Nanobody mutations against a Marinobacter DUF192 protein

The target is a DUF192 domain-containing protein from Marinobacter. Its site combines strands and loops, with hydrophobic, acidic and basic side chains.

Target sequence: MSSPVHHPRIIVASLLLTLAGCVHSNELSFESETACLMNDVQSIAIDIEVARSSEQRQQGLMGRTTLGKTDGMLFVYKDKRPPSHTFWMRNTLIPLDIAFIDSSGTIRAINTMEPCSNDVLRCPTYPAGASFTLALEMNKGYFAQNGFAVGHRFALNDICQ

Starting nanobody: QVQLVESGGGLVQPGGSLRLSCAASGFTFRSYAIGWFRQDPGKEREFVAALQWLLGWEAYADSVKGRFTISRDNAKNTLYLQMNNPKPEDTAVYYCARNRTWLLSEALEKYGYWGQGTQVTVSS

Folding the sequences together gives this model.
């Protein structure tokens, strides 16, 4: 294998890694950051993990049995994705809402996705329904319960506080 | 206070290399888009390159693609511009600039914080 010779080290494990990100099997980690959701009346801070590599996006929130009330995952793409781009929930064990966000930080669509532990042939896929460069997954109901909708905005850092 | 301090400018021969540095302080360095602009006397500043590191987004002006590379060092809060194979037309004052927001942009008006500039001169 191209396993690390220094095998015994660590990871994570070795983990070294004290990661802001959550470390899962195979040592995949995610950068963590505070972000902000904004509507006409308020800004609310959220805590996100960032999935920006193909491997990170494929992993997503798979295997997680809980997600904190204000925790989420931001999926990042280098190029604009079409409305037909789909997300799937294979091995994703908690129900999620997903906001599709354009390159200016504007929410263009919000969909609900249900857990699926079956193989890929039986898990439904969910098209975005809008062009996007970012997708933000939160617990199901989060956006509506906190007053966020299409046209509201996402931002990184300092605006929230 | 947002502060941006450029260094590393100077004289370089065509085909050589030079690395510019921008020391940043007073803001969350990893979350903002930061970039380089350059300016000839009497002209508007023009975009060179920008990086939004947290999101992995980069942009380069067409005139420098394949020759210049933007990067950063999180531990030192420092942005770099590696200038390989510079040409006489790359002679300019180079400015480090931070976008007003987290967004990546090539548009001059989106950048609200600027360094003092460092002169790069590419000899003929």
């Amino acid at each position: 294998m191209s396993s690390p010779v220094h095998h015994p080290r660590i990871i994570v494990a070795s983990l070294l890694l004290t990661l802001a990100g959550c470390v899962h099997s195979n040592e995949l980690s995610f950068e963590s950051e505070t972000a902000c959701l904004m509507n006409d009346v308020q800004s609310i801070a959220i805590d996100i993990e960032v999935a920006r590599s193909s491997e990170q996006r494929q992993q997503g929130l798979m295997g997680r049995t809980t997600l904190g009330k204000t925790d989420g995952m931001l999926f990042v793409y280098k190029d604009k994705r079409p409305p037909s781009h789909t997300f799937w929930m294979r091995n994703t064990l908690i129900p999620l809402d997903i906001a599709f966000i354009d390159s200016s930080g504007t929410i263009r669509a919000i969909n609900t996705m249900e857990p699926c532990s079956n193989d890929v042939l039986r898990c439904p896929t969910y098209p975005a329904g809008a062009s996007f460069t970012l997708a933000l997954e939160m617990n199901k109901g989060y956006f509506a319960q906190n007053g966020f909708a299409v046209g509201h905005r996402f931002a990184l850092n300092d605006i929230c506080q | 206070q947002v502060q941006l301090v450029e260094s590393g400018g100077g004289l370089v021969q065509p085909g050589g290399s030079l690395r510019l540095s921008c020391a940043a302080s007073g803001f969350t360095f990893r979350s903002y888009a930061i970039g380089w602009f350059r300016q000839d006397p009497g002209k508007e500043r023009e975009f060179v390159a920008a990086l939004q590191w947290l999101l992995g987004w980069e942009a380069y002006a067409d005139s420098v693609k394949g020759r210049f590379t933007i990067s950063r060092d999180n531990a030192k809060n420092t942005l770099y511009l590696q200038m390989n194979n510079p040409k006489p037309e790359d002679t300019a004052v180079y400015y480090c600039a931070r976008n007003r927001t987290w967004l990546l942009s090539e548009a001059l008006e989106k950048y609200g914080y600027w360094g003092q500039g460092t002169q790069v001169t590419v000899s003929s």

Residues are numbered sequentially along each chain. At the start, the nanobody's CDR1 faces target E31, E33 and D158, CDR2 covers target V50, R52, V76, L134 and L156, and CDR3 reaches target S104 and F154. All structures and mutation effects here are computed predictions, not measurements. Each design mutates the parent, meaning the best nanobody so far, and is compared with it.

According to the prediction, the S31->I variant binds the target better than the parent. Binder S31 hydrogen-bonds to target E33, whereas isoleucine gives up that bond and rests against target E33, N157 and D158. The broader contact probably outweighs a hydrogen bond that water could also supply. This design becomes the parent.

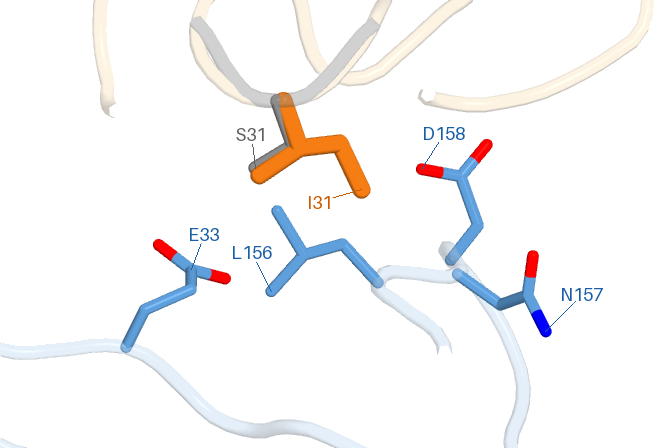
S31->I beside target E33, L156, N157 and D158, with the old side chain gray, the new one orange and target residues blue. Only one of the repeated predictions is pictured each time, with dashes for its possible hydrogen bonds; the text goes by what most predictions agree on, which may be fewer bonds.

F27->I/L55->N appears highly detrimental to predicted binding, and no reliable complex emerges. Binder F27 has no lasting target contact, while L55 lies against target V76 and L156. A polar amide likely suits that hydrophobic surface poorly, though changing F27 could also disturb the shape of CDR1. The parent stays.

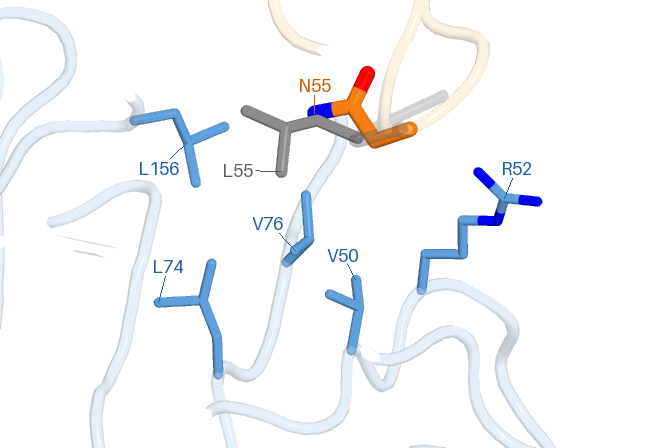
L55->N overlaid on the parent's pose, near target V50, L74, V76 and L156.

With L54->P/L103->I introduced, the modelled affinity falls sharply and the nanobody's placement becomes uncertain. Binder L54 touches target E33, V50 and L156 and bonds through its backbone to target R52; binder L103 touches target S104. Proline restricts the backbone and may distort CDR2, but its effect is not isolated. Both mutations are dropped.

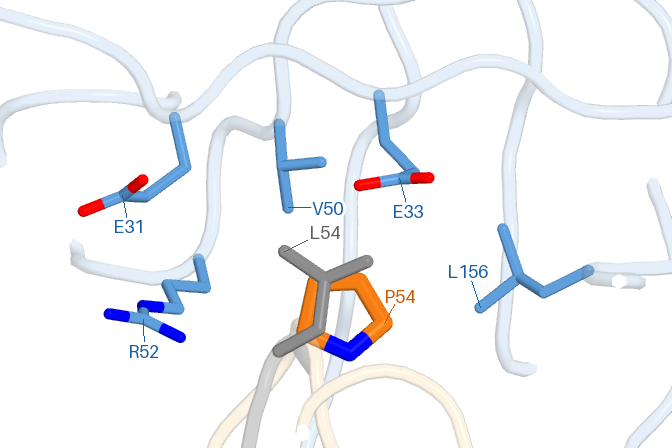
L54->P overlaid on the parent's pose, near target E33, V50, R52 and L156.

The prediction has the Y32->K/W57->I variant binding far worse than the parent, without a dependable pose. Binder Y32 hydrogen-bonds to target D158. Binder W57 covers target V76 and L134 and bonds to the backbone of target Y77. Isoleucine has neither the broad ring nor the side-chain donor of tryptophan, which may account for part of the loss. Neither mutation is kept.

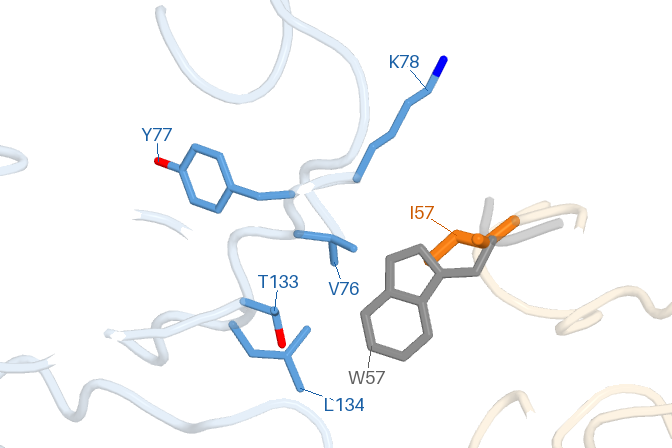
W57->I overlaid on the parent's pose, near target V76, Y77 and L134.

W57->Q/L103->Y looks very damaging to computed binding, and the binding mode is unresolved. Glutamine can donate a hydrogen bond but would cover target V76 and L134 poorly, while tyrosine might crowd the loop around target S104. Either could be responsible, and the parent stands.

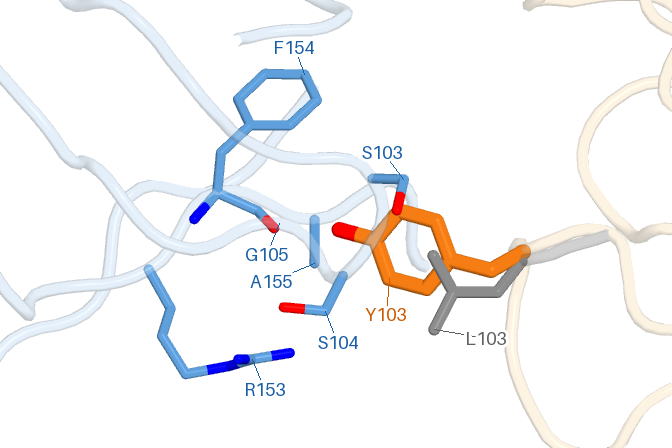
L103->Y overlaid on the parent's pose, near target S103, S104, G105 and F154.

With F27->L/L54->S in place, the predicted affinity drops steeply, leaving no trustworthy pose. Serine is small and polar, so it would probably lose the contact that leucine makes with target V50 and L156. An indirect effect from binder position 27 remains possible. The design is set aside.

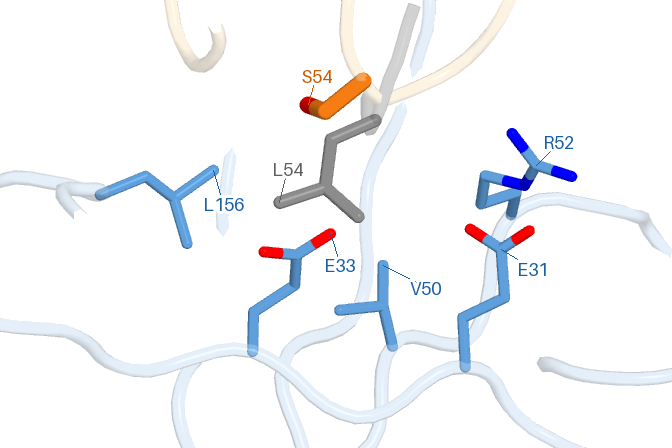
L54->S with target E31, E33, V50, R52 and L156.

The Y32->R/L54->R variant is predicted to bind about as well as the parent. Binder R54 retains contact with target L156 and the backbone bond to target R52, and adds a salt bridge to target E33. Its long hydrocarbon stem may partly stand in for leucine. However, binder R32 loses hold of target D158, and binder R30 loses its links to target E31 and S32. Gains and losses seem to cancel, and the parent stays.

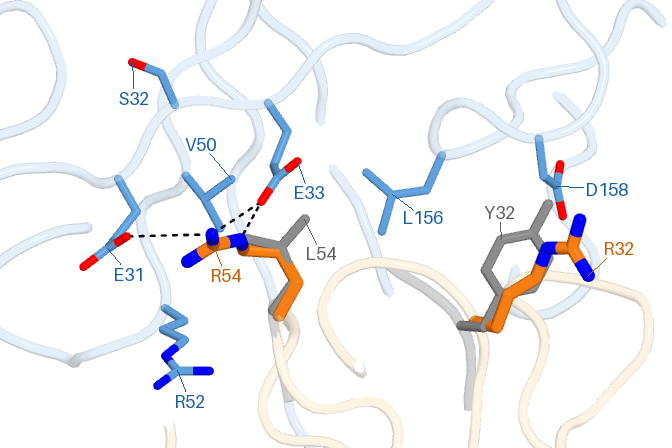
L54->R and Y32->R with target E31, E33, R52, L156 and D158.

R30->K/I31->V appears inconsequential for modelled binding. Lysine preserves the salt bridges to target E31 and E33 and the bond to the backbone of target S32, suggesting that either positive side chain serves. The shorter valine touches only target E33. At target D158, a backbone hydrogen bond from binder T28 appears as the bond from binder Y32 disappears. The pair is not carried forward.

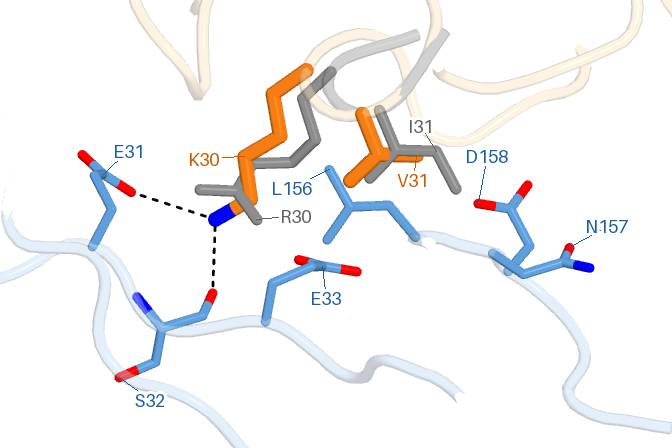
R30->K and I31->V with target E31, S32, E33, N157 and D158.

With W53->V/W102->F introduced, the computed affinity rises. Binder V53 only grazes target R52, giving up a backbone bond there and the contact with target E31. Binder F102 keeps target F154, A155 and L156 but loses G105 and L134. Elsewhere, binder Y32 gains a bond to target N157, and binder L54 reaches target E31 as binder R30 loses that salt bridge. Framework R72 also nears the like-charged target R52. These mixed changes do not readily explain the gain. The design becomes the parent.

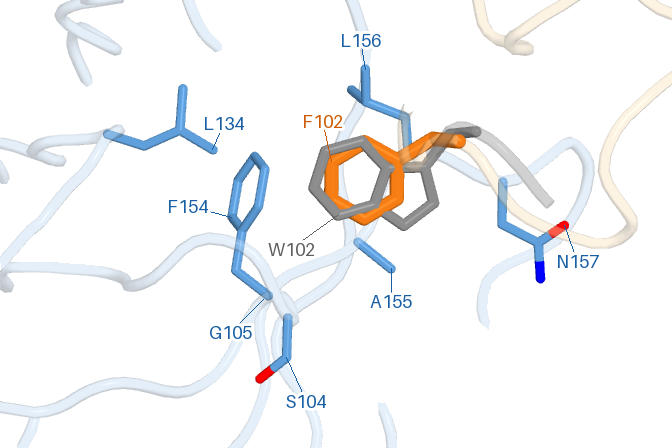
W102->F with target G105, L134, F154, A155 and L156.

According to the prediction, the R30->H/G56->F variant binds much like the parent. Histidine trades the salt bridge to target E33 for a hydrogen bond and packing, and loses the bond to target S32. Binder F56 leans on target R52, where glycine has no consistent contact, and binder R72 is no longer close to that charge. The added contact may offset the lost charge pairing. Neither mutation is retained.

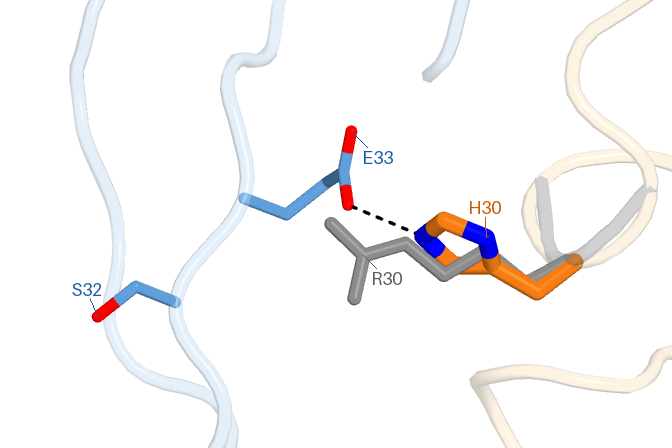
R30->H with target S32 and E33.

T28->R/F102->W appears beneficial to predicted binding. Binder T28 bonds only to target D158, whereas arginine forms a salt bridge with target E33 and bonds to the backbones of target T34, N157 and D158. Its reach and positive charge seem well matched to this acidic edge. The restored binder W102 spreads onto target S104, G105 and L134, and binder L55 also reaches L134, although binder Y32 loses its bond to target N157. Either mutation may supply the gain, and both pass into the new parent.

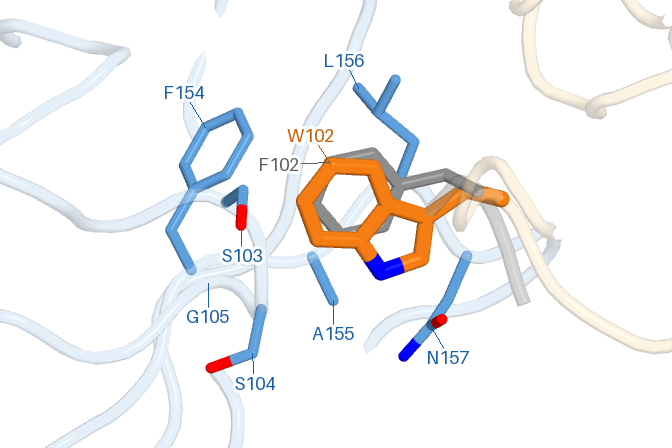
F102->W with target S104, G105, F154, A155 and L156.

With R28->Y/L55->N introduced, the expected affinity falls a long way, and no convincing complex is found. Tyrosine removes the charge that pairs with target E33, while asparagine would put a polar group against target V76, L134 and L156. L55->N has now fared badly with two different partners, which suggests a need for hydrophobic packing there. The parent stays.

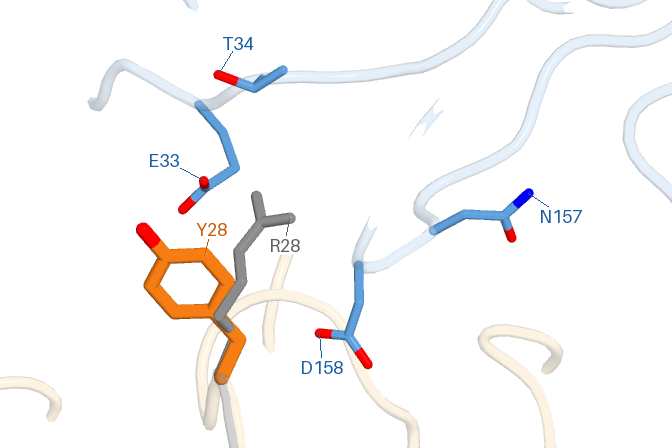
R28->Y overlaid on the parent's pose, near target E33, T34, N157 and D158.

The L54->D/G56->S variant is computed to bind far worse than the parent and cannot be placed reliably. Binder L54 sits between acidic target E31 and E33 and hydrophobic V50 and L156, so aspartate plausibly brings both repulsion and poorer packing. Binder G56 only brushes target R52, but its flexibility could matter to the loop. Both mutations are discarded.

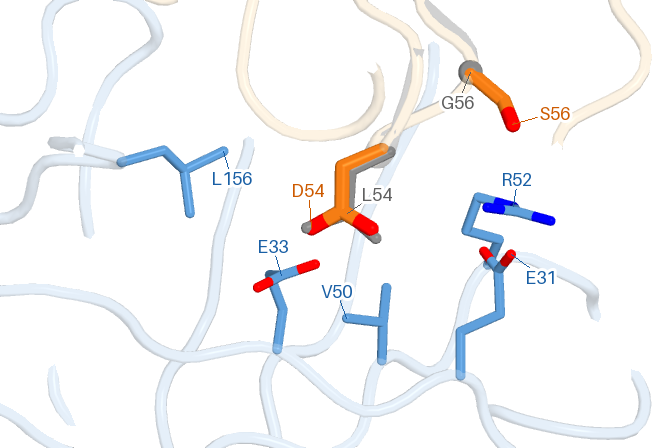
L54->D and G56->S overlaid on the parent's pose, near target E31, E33, V50, R52 and L156.

R28->T/L54->V appears detrimental to modelled binding. Threonine reduces the arginine's network to a bond with target D158. Valine keeps target E33 and the backbone bond to target R52 but falls short of V50 and L156. Binder R30 and I31 lose contacts too. Shorter reach at either mutated position could explain the decline, and the parent is retained.

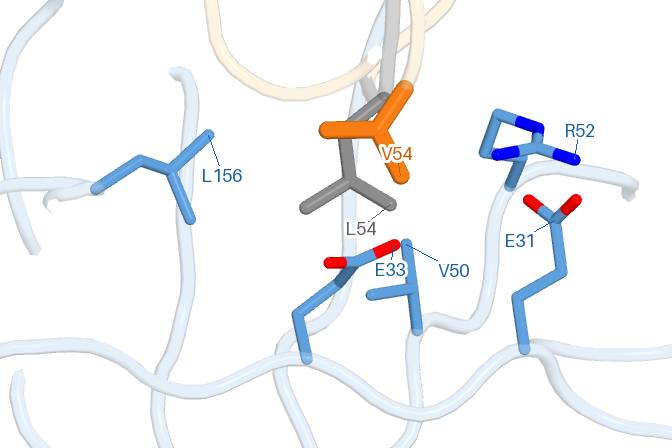
L54->V with target E31, E33, V50, R52 and L156.

With R28->Y/L55->G in place, the predicted affinity falls sharply and the nanobody shifts on the target. Binder Y28 hydrogen-bonds to target E33 and touches L156 and N157, but lacks the salt bridge and backbone bonds. Glycine vacates target V76, L134 and L156. Binder L54 moves onto target V76 and binder W57 onto target Y77 and K78, apparently without making up the loss. The design is dropped.

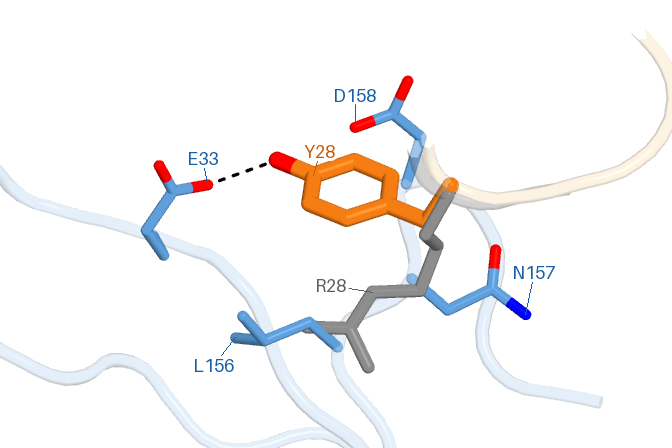
R28->Y with the parent overlaid on the new pose, near target E33, L156, N157 and D158.

According to the prediction, the L103->T variant binds about the same as the parent. Leucine rests on target S104, while threonine only skims target S103 and S104. Since this mutation comes alone, the leucine's contact with that polar loop seems to contribute little. The parent stays.

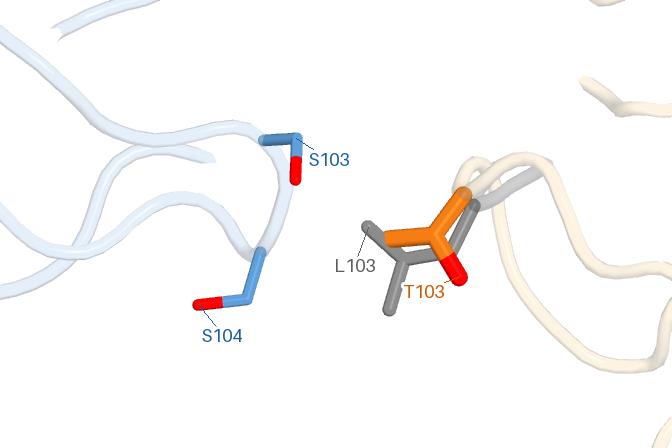
L103->T with target S103 and S104.

The best design overall carries T28->R/S31->I/W53->V, with binder position 102 back at its original tryptophan. It is predicted to bind far better than the starting nanobody, and its interface is modelled with confidence.

Final nanobody: QVQLVESGGGLVQPGGSLRLSCAASGFRFRIYAIGWFRQDPGKEREFVAALQVLLGWEAYADSVKGRFTISRDNAKNTLYLQMNNPKPEDTAVYYCARNRTWLLSEALEKYGYWGQGTQVTVSS

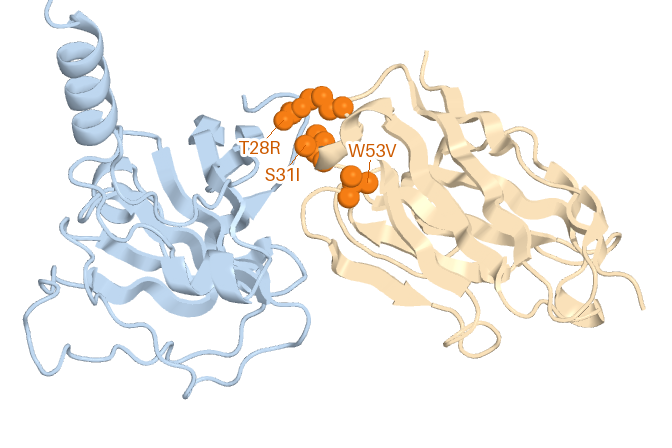
The whole final complex, with the target pale blue, the binder pale orange and the side chains that differ from the start as orange spheres.

The predictions favor a binder that meets the target's acidic edge with positive charge and covers the neighboring hydrophobic patch. In CDR1, that means arginine at 28 and arginine or lysine at 30, both facing target E33, though histidine at 30 is tolerated alongside G56->F. Isoleucine at binder 31 is the only gain traced to a single mutation, and binder Y32 adds a bond to target D158.

Over target V50, V76, L134, F154 and L156, the predictions favor binder L54, L55, W57 and an aromatic ring at 102. Binder position 54 seems to need reach and a nonpolar stem, which arginine can also provide. Binder positions 53 and 103 accept smaller side chains.

The changes to avoid are proline or short side chains at binder 54, especially polar or acidic ones, asparagine or glycine at 55, loss of the ring at 57, and replacement of R28 or F27. Each of these warnings comes from paired mutations, so the share belonging to any one residue remains an inference.